The target was outer membrane protein assembly factor BamD from Cytophagales, possibly a single domain of it.

Target sequence: MMALFISSCSNFKKIEKNEDWRVKYEAALNYYNKKDYYRAAILFEQIRPIVRGLPEGEKVEFYLAYCQYNERTYLLASNQFRVL

Starting nanobody (VHH), numbered sequentially along the chain: QVQLVESGGGLVQAGDSLRLSCAASGRTFSGFAMGWFRQALGKEREFVAVITWVFGETYYTDSVKGRFTISRDNAKNTVYLQMNSLKPEDTAVYYCARLGIPVTDDGVSVSDVDYWGQGTQVTVSS

Folding the sequences together gives this model.
Amino acid sequence: MMALFISSCSNFKKIEKNEDWRVKYEAALNYYNKKDYYRAAILFEQIRPIVRGLPEGEKVEFYLAYCQYNERTYLLASNQFRVL
Amino acid sequence: QVQLVESGGGLVQAGDSLRLSCAASGRTFSGFAMGWFRQALGKEREFVAVITWVFGETYYTDSVKGRFTISRDNAKNTVYLQMNSLKPEDTAVYYCARLGIPVTDDGVSVSDVDYWGQGTQVTVSS
């Protein structure tokens, strides 16, 4: 078990529980830029109803769509290694 | 390779001010919080200040609150640390850092950094 993996999971859970949508938006972009589309999508989904009607709302929709697209592609590639 | 280059350190007297600058090659700042850490002789590297990417929210260690101000100029890929009312205990090597994980209310540690600068010495004499 790598320490980086454990630390990343703990930090993510703290962000999910944070009530400030701005903290979540900043974190989602961090995950997105590191290509962690799974965690990014979770956070974008959480703030989506809050930012509706704000300039960030349209950005969230674009980022979320891109995360979901990449998540599907990643899962397909991962399954190729686990074919039994 | 990505590099963070600090400047602005030096020898000053207690009560003086200094402004540190950190410039990045390329576009290393996009989407990342940036921070300053420091390491005094014989001590562990410690968090000083952090600023977020989108909203520019800032967080400081308690010992520098009210005296230090972090800011960023995203167009110049530059982060600044304005240090006022300097004390001898502020003497350290100051490091610019890019945070590899999102900032939370729980503070920032050295394990959260993915890129370090080379450091710039700040010496505050009494």

All structures and outcomes described here were predicted by a model, and none was measured experimentally.

## Mutant 1: V54P

Val54, in CDR2 of the binder, was changed to proline. The starting design could not be placed reliably on the target, so the valine had no known partners.

The mutant underperformed the starting design in silico, and its placement was just as uncertain. Proline restricts the backbone and removes an amide hydrogen, either of which might have been unfavorable in this loop. The starting sequence remained the working design.

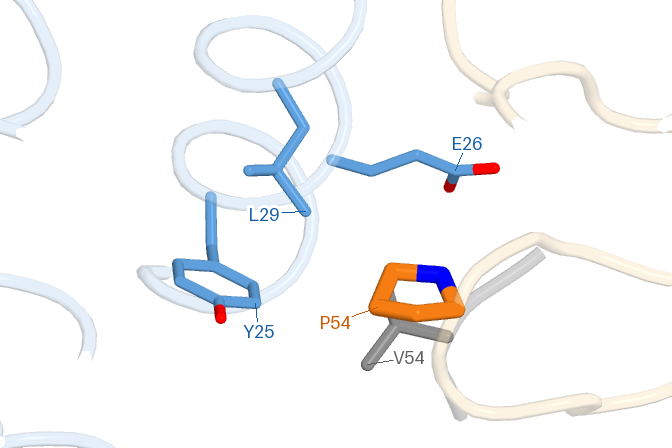
V54P near target Tyr25, Glu26 and Leu29, with the old side chain in gray, the new one in orange and target residues in blue. Each close-up shows one of several predicted models, with close polar atoms joined by dashes; a bond that most other predictions lack is treated as absent in the text.

## Mutant 2: F32I

In CDR1, isoleucine replaced Phe32, an aromatic residue whose contacts could not yet be assigned.

By the score, this mutant was inferior to the working design, and the change was dropped. No dependable complex emerged. A β-branched side chain may have been a poor substitute for the flat ring, although there were no trustworthy contacts to support that reading.

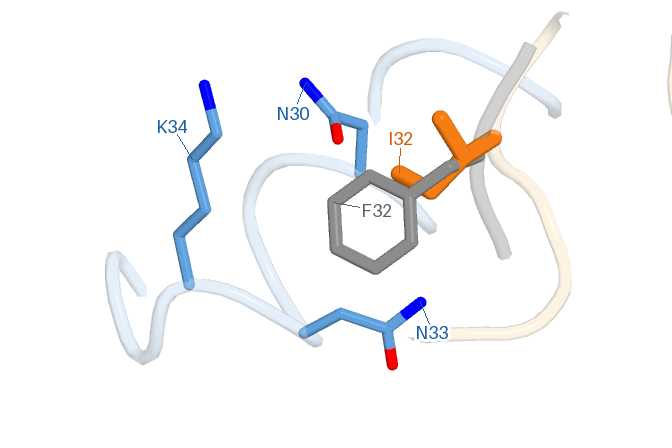
F32I, with target Asn30, Asn33 and Lys34.

## Mutant 3: G56L

Gly56 in CDR2, also without established target partners, became leucine. This added a hydrophobic side chain where there had been none.

The mutant performed about as well as the working design in silico and was not adopted. Its binding mode remained unresolved, suggesting that the extra bulk was tolerated but did little to anchor the loop.

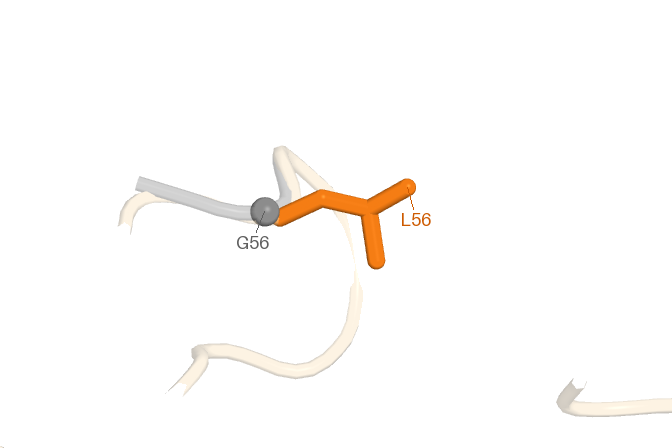
G56L, with no target residue close enough to be drawn.

## Mutant 4: F32Q

Binder Phe32, still with no assignable contacts, was changed to the polar, flexible glutamine.

The result was inferior by the score, so phenylalanine stayed. The model again failed to settle on an interface. Since both an aliphatic and a polar replacement had fared poorly, the aromatic ring may have mattered, whether for the shape of CDR1 or for meeting the target.

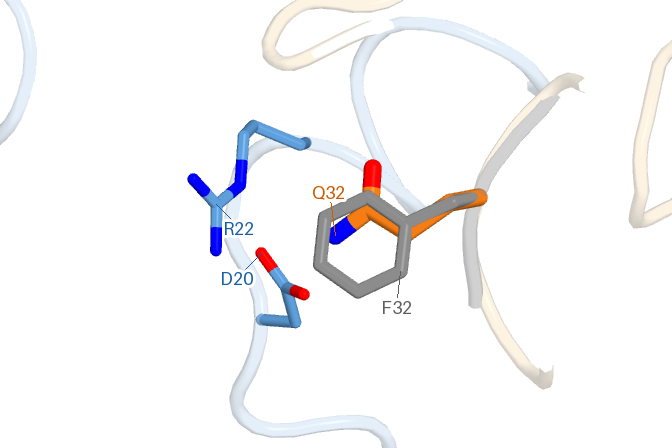
F32Q, with the old binder superimposed on the new pose and target Asp20 and Arg22 drawn.

## Mutant 5: P102L

Leucine was substituted for Pro102 in CDR3. What the proline touched was unknown, given the uncertain placement of the working design.

This mutant underperformed in silico and was set aside. Its own orientation on the target was also doubtful. Leucine keeps the position nonpolar but releases the backbone constraint, so a less ordered CDR3 was one possible cause.

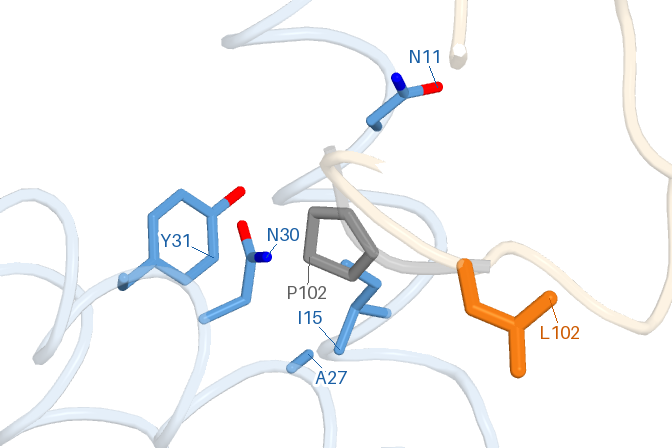
P102L, with target Asn11, Ile15, Ala27, Asn30 and Tyr31.

## Mutant 6: F55R

Phe55 in CDR2, for which no partners had been established, was replaced by arginine, exchanging a hydrophobic ring for a positive charge.

The working design was superior by the score and was retained. No credible interface was predicted for the mutant. The position may have favored an aromatic surface over a charged one, but contacts could not be used to test this.

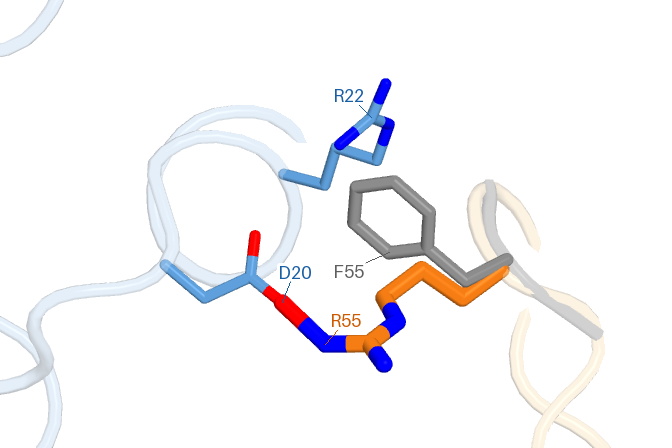
F55R, with the old binder overlaid on the new pose and target Asp20 and Arg22 shown.

## Mutant 7: W53Y

Trp53 in CDR2 was changed to tyrosine, a smaller aromatic residue bearing a hydroxyl group. The tryptophan had no reliably modelled contacts.

The mutant outperformed the working design in silico by a large margin and took its place. A defined interface now appeared, in which Tyr53 packed against target Leu29 and hydrogen-bonded through its backbone to target Glu26. Both lay on a helix that also received binder Phe55 and Pro102. The smaller ring may have fitted beside Leu29 more easily than the indole, letting the CDR2 backbone approach the glutamate.

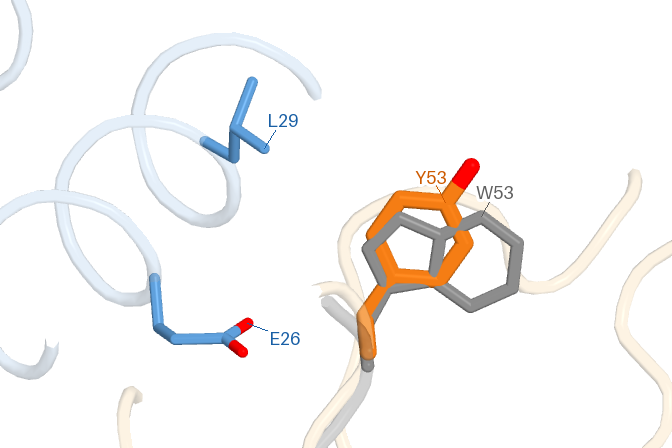
W53Y, with target Glu26 and Leu29.

## Mutant 8: P102L

The proline-to-leucine change at binder position 102 was next made in the Tyr53 background. Here Pro102 nestled against target Ile15, Ala27, Asn30 and Tyr31.

The mutant was inferior by the score, and proline was kept. Leu102 had left that site and only grazed target Val23. The compact ring probably suited a shallow, partly hydrophobic hollow that the longer leucine could not occupy in the same way. It may also have held CDR3 in shape, consistent with the outcome of mutant 5.

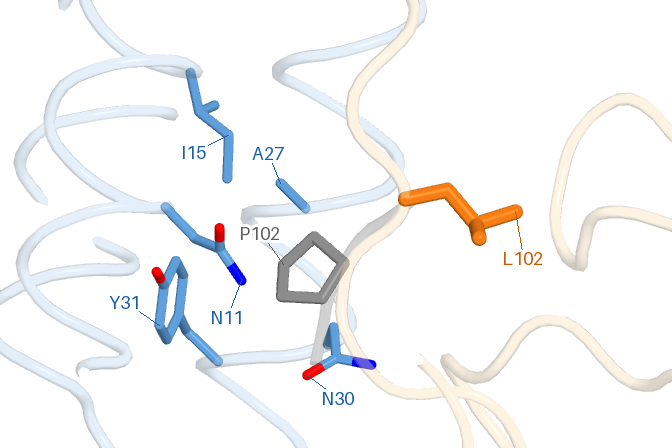
P102L in the Tyr53 background, with target Asn11, Ile15, Ala27, Asn30 and Tyr31.

## Mutant 9: F55W

Binder Phe55 was enlarged to tryptophan. The phenylalanine lay against target Trp21, Arg22, Tyr25 and Glu26, and its backbone hydrogen-bonded to Glu26.

In silico, the mutant was on a par with the working design, which stayed as it was. Trp55 preserved those interactions, reached target Glu56 and added a hydrogen bond to the backbone of target Arg22. Elsewhere, the backbone of binder Gly31 bonded to target Asn30, while binder Thr52 lost its hydrogen bond to Glu26. These gains and losses may have cancelled. The patch apparently accepted either ring, and the nearby positive charge of Arg22 offered a possible explanation for the earlier result with arginine.

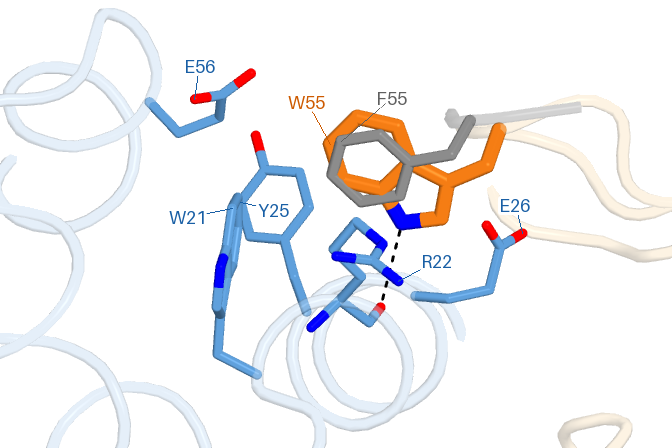
F55W, with target Trp21, Arg22, Tyr25, Glu26 and Glu56.

## Mutant 10: G100Q

Glutamine replaced Gly100 in CDR3, whose backbone formed a hydrogen bond with target Lys34.

The score did not meaningfully separate the two designs, and glycine was retained. Gln100 kept the bond to Lys34 and packed on target Leu4. The backbones of binder Ser30 and Gly31 gained hydrogen bonds to target Asn33 and Asn30, respectively, and binder Asp105 formed a salt bridge with target Lys14. The contacts did not explain why these additions brought no benefit.

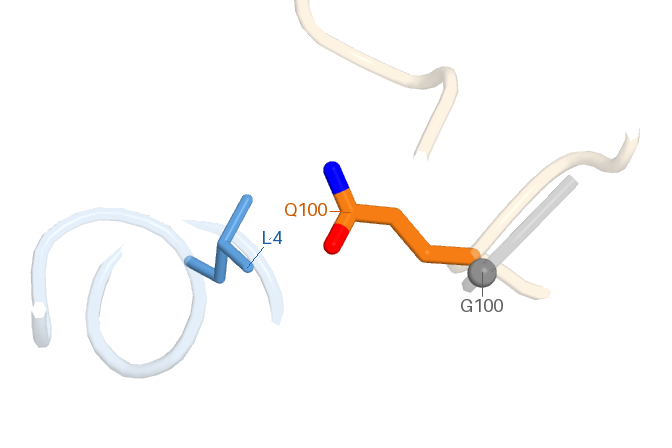
G100Q, with target Leu4.

## Mutant 11: Y53L

Binder Tyr53, which rested on target Leu29 and made a backbone hydrogen bond to target Glu26, was changed to leucine.

This mutant was far inferior by the score and was discarded. Leu53 nevertheless retained both interactions. In addition, binder Gly31 gained a backbone hydrogen bond to target Asn33, and binder Phe55 reached target Glu56. The contacts therefore did not account for the drop. As tyrosine had far outperformed both tryptophan and leucine, its particular size, shape or hydroxyl group seemed to matter more than hydrophobicity alone.

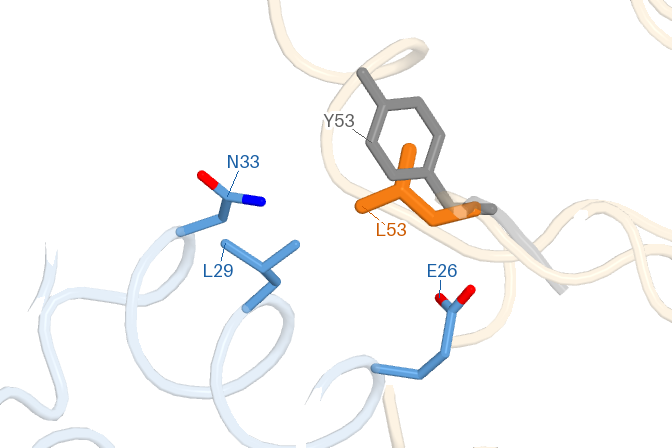
Y53L, with target Glu26, Leu29 and Asn33.

## Mutant 12: G31Y

Tyrosine was introduced at Gly31 in CDR1. The glycine made only glancing contact with target Leu29, Asn30 and Asn33.

The mutant underperformed severely in silico, leaving the working design unchanged. The model could no longer position the nanobody with confidence. CDR1 probably passed too close to the helix to admit a bulky ring, or needed a backbone conformation that glycine adopts more readily.

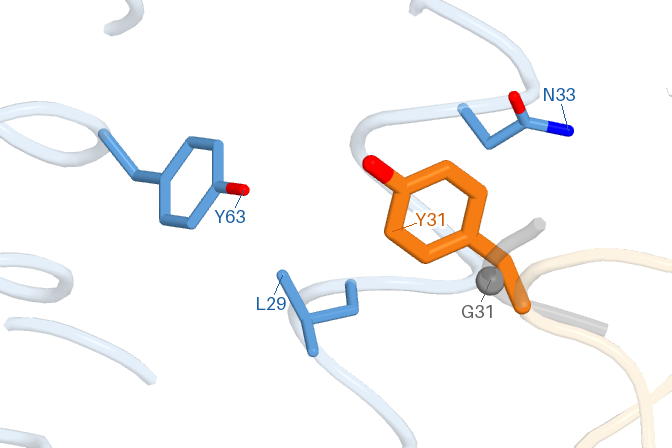
G31Y, with target Leu29, Asn33 and Tyr63.

## Mutant 13: I101T

Ile101 in CDR3, which brushed target Asn11, Asn30 and Lys34, became threonine, a smaller and more polar β-branched residue.

The two designs were essentially tied by the score, and the change was not carried forward. Thr101 still lightly touched both asparagines, though no longer Lys34, and binder Phe32 gained packing on Asn30. The side chain at position 101 seemed peripheral enough for its polarity to matter little.

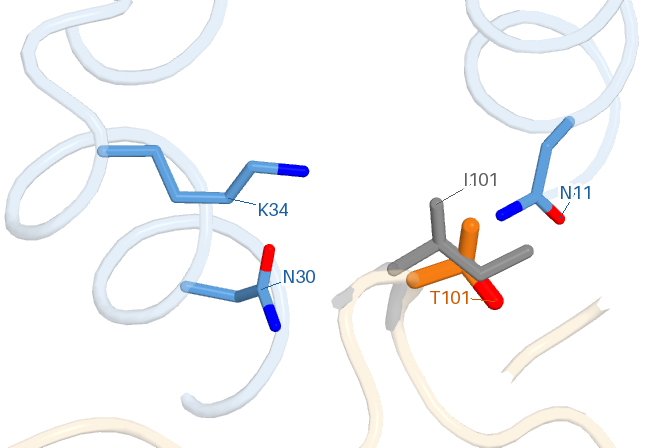
I101T, with target Asn11, Asn30 and Lys34.

## Mutant 14: T104P

Thr104 in CDR3 was changed to proline. The threonine had only marginal contact with target Ile15.

The mutant was superior by the score and became the working design. Pro104 itself merely skimmed target Asn11, but the adjacent binder Asp105 gained a salt bridge with target Lys14. The proline may have stiffened the loop in a shape that presented the aspartate to the lysine. That bridge had also appeared in mutant 10 without benefit, so it was unlikely to be the whole explanation.

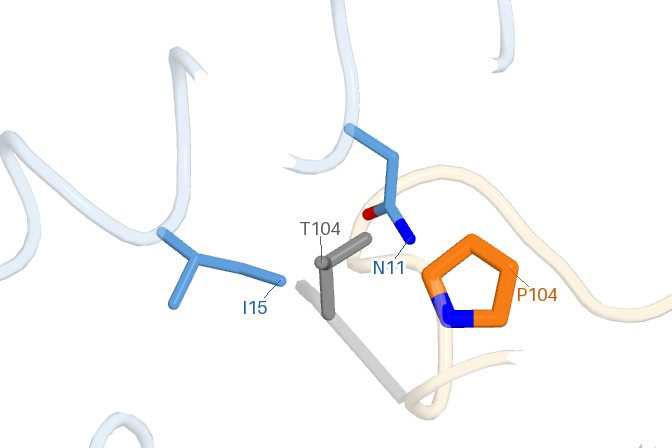
T104P, with target Asn11 and Ile15.

## Mutant 15: E57Y

Tyrosine replaced Glu57 in CDR2. The glutamate formed a salt bridge with target Arg22 and also lay near the like charge of target Asp20, a loop residue.

This mutant outperformed the working design in silico and succeeded it, bringing Tyr57 together with Tyr53 and Pro104. The new tyrosine hydrogen-bonded to Asp20 and packed against Asp20, Arg22 and Val23 of the target. Relief of the charge repulsion, together with the added packing, probably outweighed the lost salt bridge. A neutral ring with a hydroxyl group appeared well suited to a patch carrying both charges.

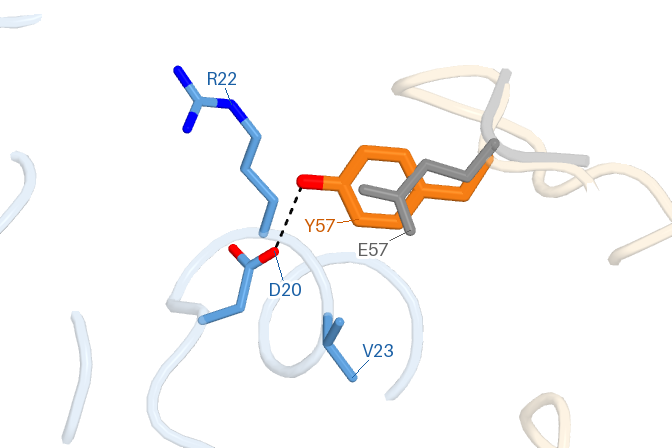
E57Y, with target Asp20, Arg22 and Val23.

## Mutant 16: I101P

Binder Ile101, now in slight contact with target Asn11 and Asn30, was changed to proline, directly ahead of Pro102.

The mutant underperformed in silico and was not kept. Pro101 packed on target Ile15, Ala27, Asn30 and Tyr31, the site that Pro102 had occupied. Binder Leu99 gained a backbone hydrogen bond to Asn30, and binder Val103 packed on target Asn11 and Lys14. However, Pro102 lost its contact with Ile15, binder Gly100 its bond to target Lys34, and Tyr57 its packing on target Asp20. Consecutive prolines seemed to have shifted CDR3 into a less favorable register, a backbone effect that threonine would not be expected to share.

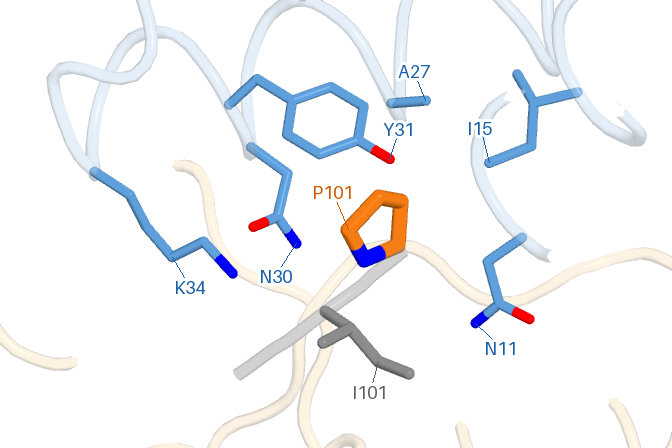
I101P, with target Asn11, Ile15, Ala27, Asn30, Tyr31 and Lys34.

## Final design and target preferences

The best design overall was mutant 15, carrying W53Y, E57Y and T104P. It far outperformed the starting nanobody in silico, and its interface was predicted with confidence.

Final sequence: QVQLVESGGGLVQAGDSLRLSCAASGRTFSGFAMGWFRQALGKEREFVAVITYVFGYTYYTDSVKGRFTISRDNAKNTVYLQMNSLKPEDTAVYYCARLGIPVPDDGVSVSDVDYWGQGTQVTVSS

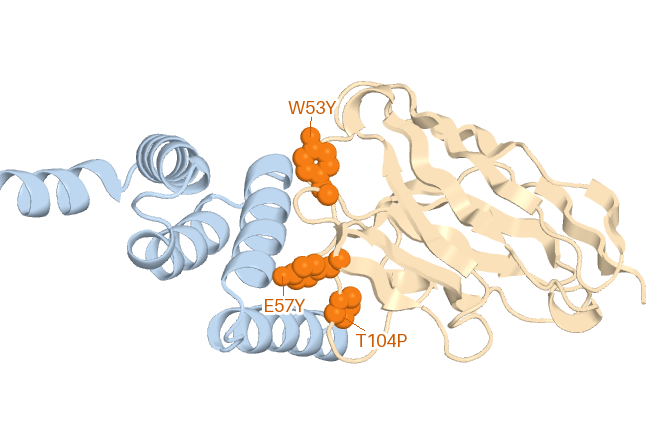
The final complex, with the target in pale blue, the binder in pale orange and side chains that differ from the start as orange spheres.

The predictions favored a binder that wrapped CDR2 around target Glu26, with hydrogen bonds from Thr52 and the backbones of Tyr53, Val54 and Phe55. Position 53 called specifically for tyrosine, beside target Leu29. Position 55 accepted phenylalanine or tryptophan against target Trp21, Arg22 and Tyr25, and position 57 did better with tyrosine than with an acid near target Asp20.

In CDR3, the model preferred proline at 102, against target Ile15, Ala27, Asn30 and Tyr31, and proline at 104, ahead of the Asp105 and Asp106 salt bridges to target Lys14. Binder position 100 bonded to target Lys34 through its backbone and tolerated glutamine, while 101 tolerated threonine. In CDR1, the favored arrangement kept glycine at 31, between the Ser30 backbone bond to target Asn33 and the Phe32 ring on target Asn33 and Lys34.

The predictions argued against a bulky residue at binder position 31, tryptophan or leucine at 53, proline at 101 and leucine at 102. They also disfavored isoleucine or glutamine at 32, proline at 54 and arginine at 55, although these were tested only before a reliable interface had formed.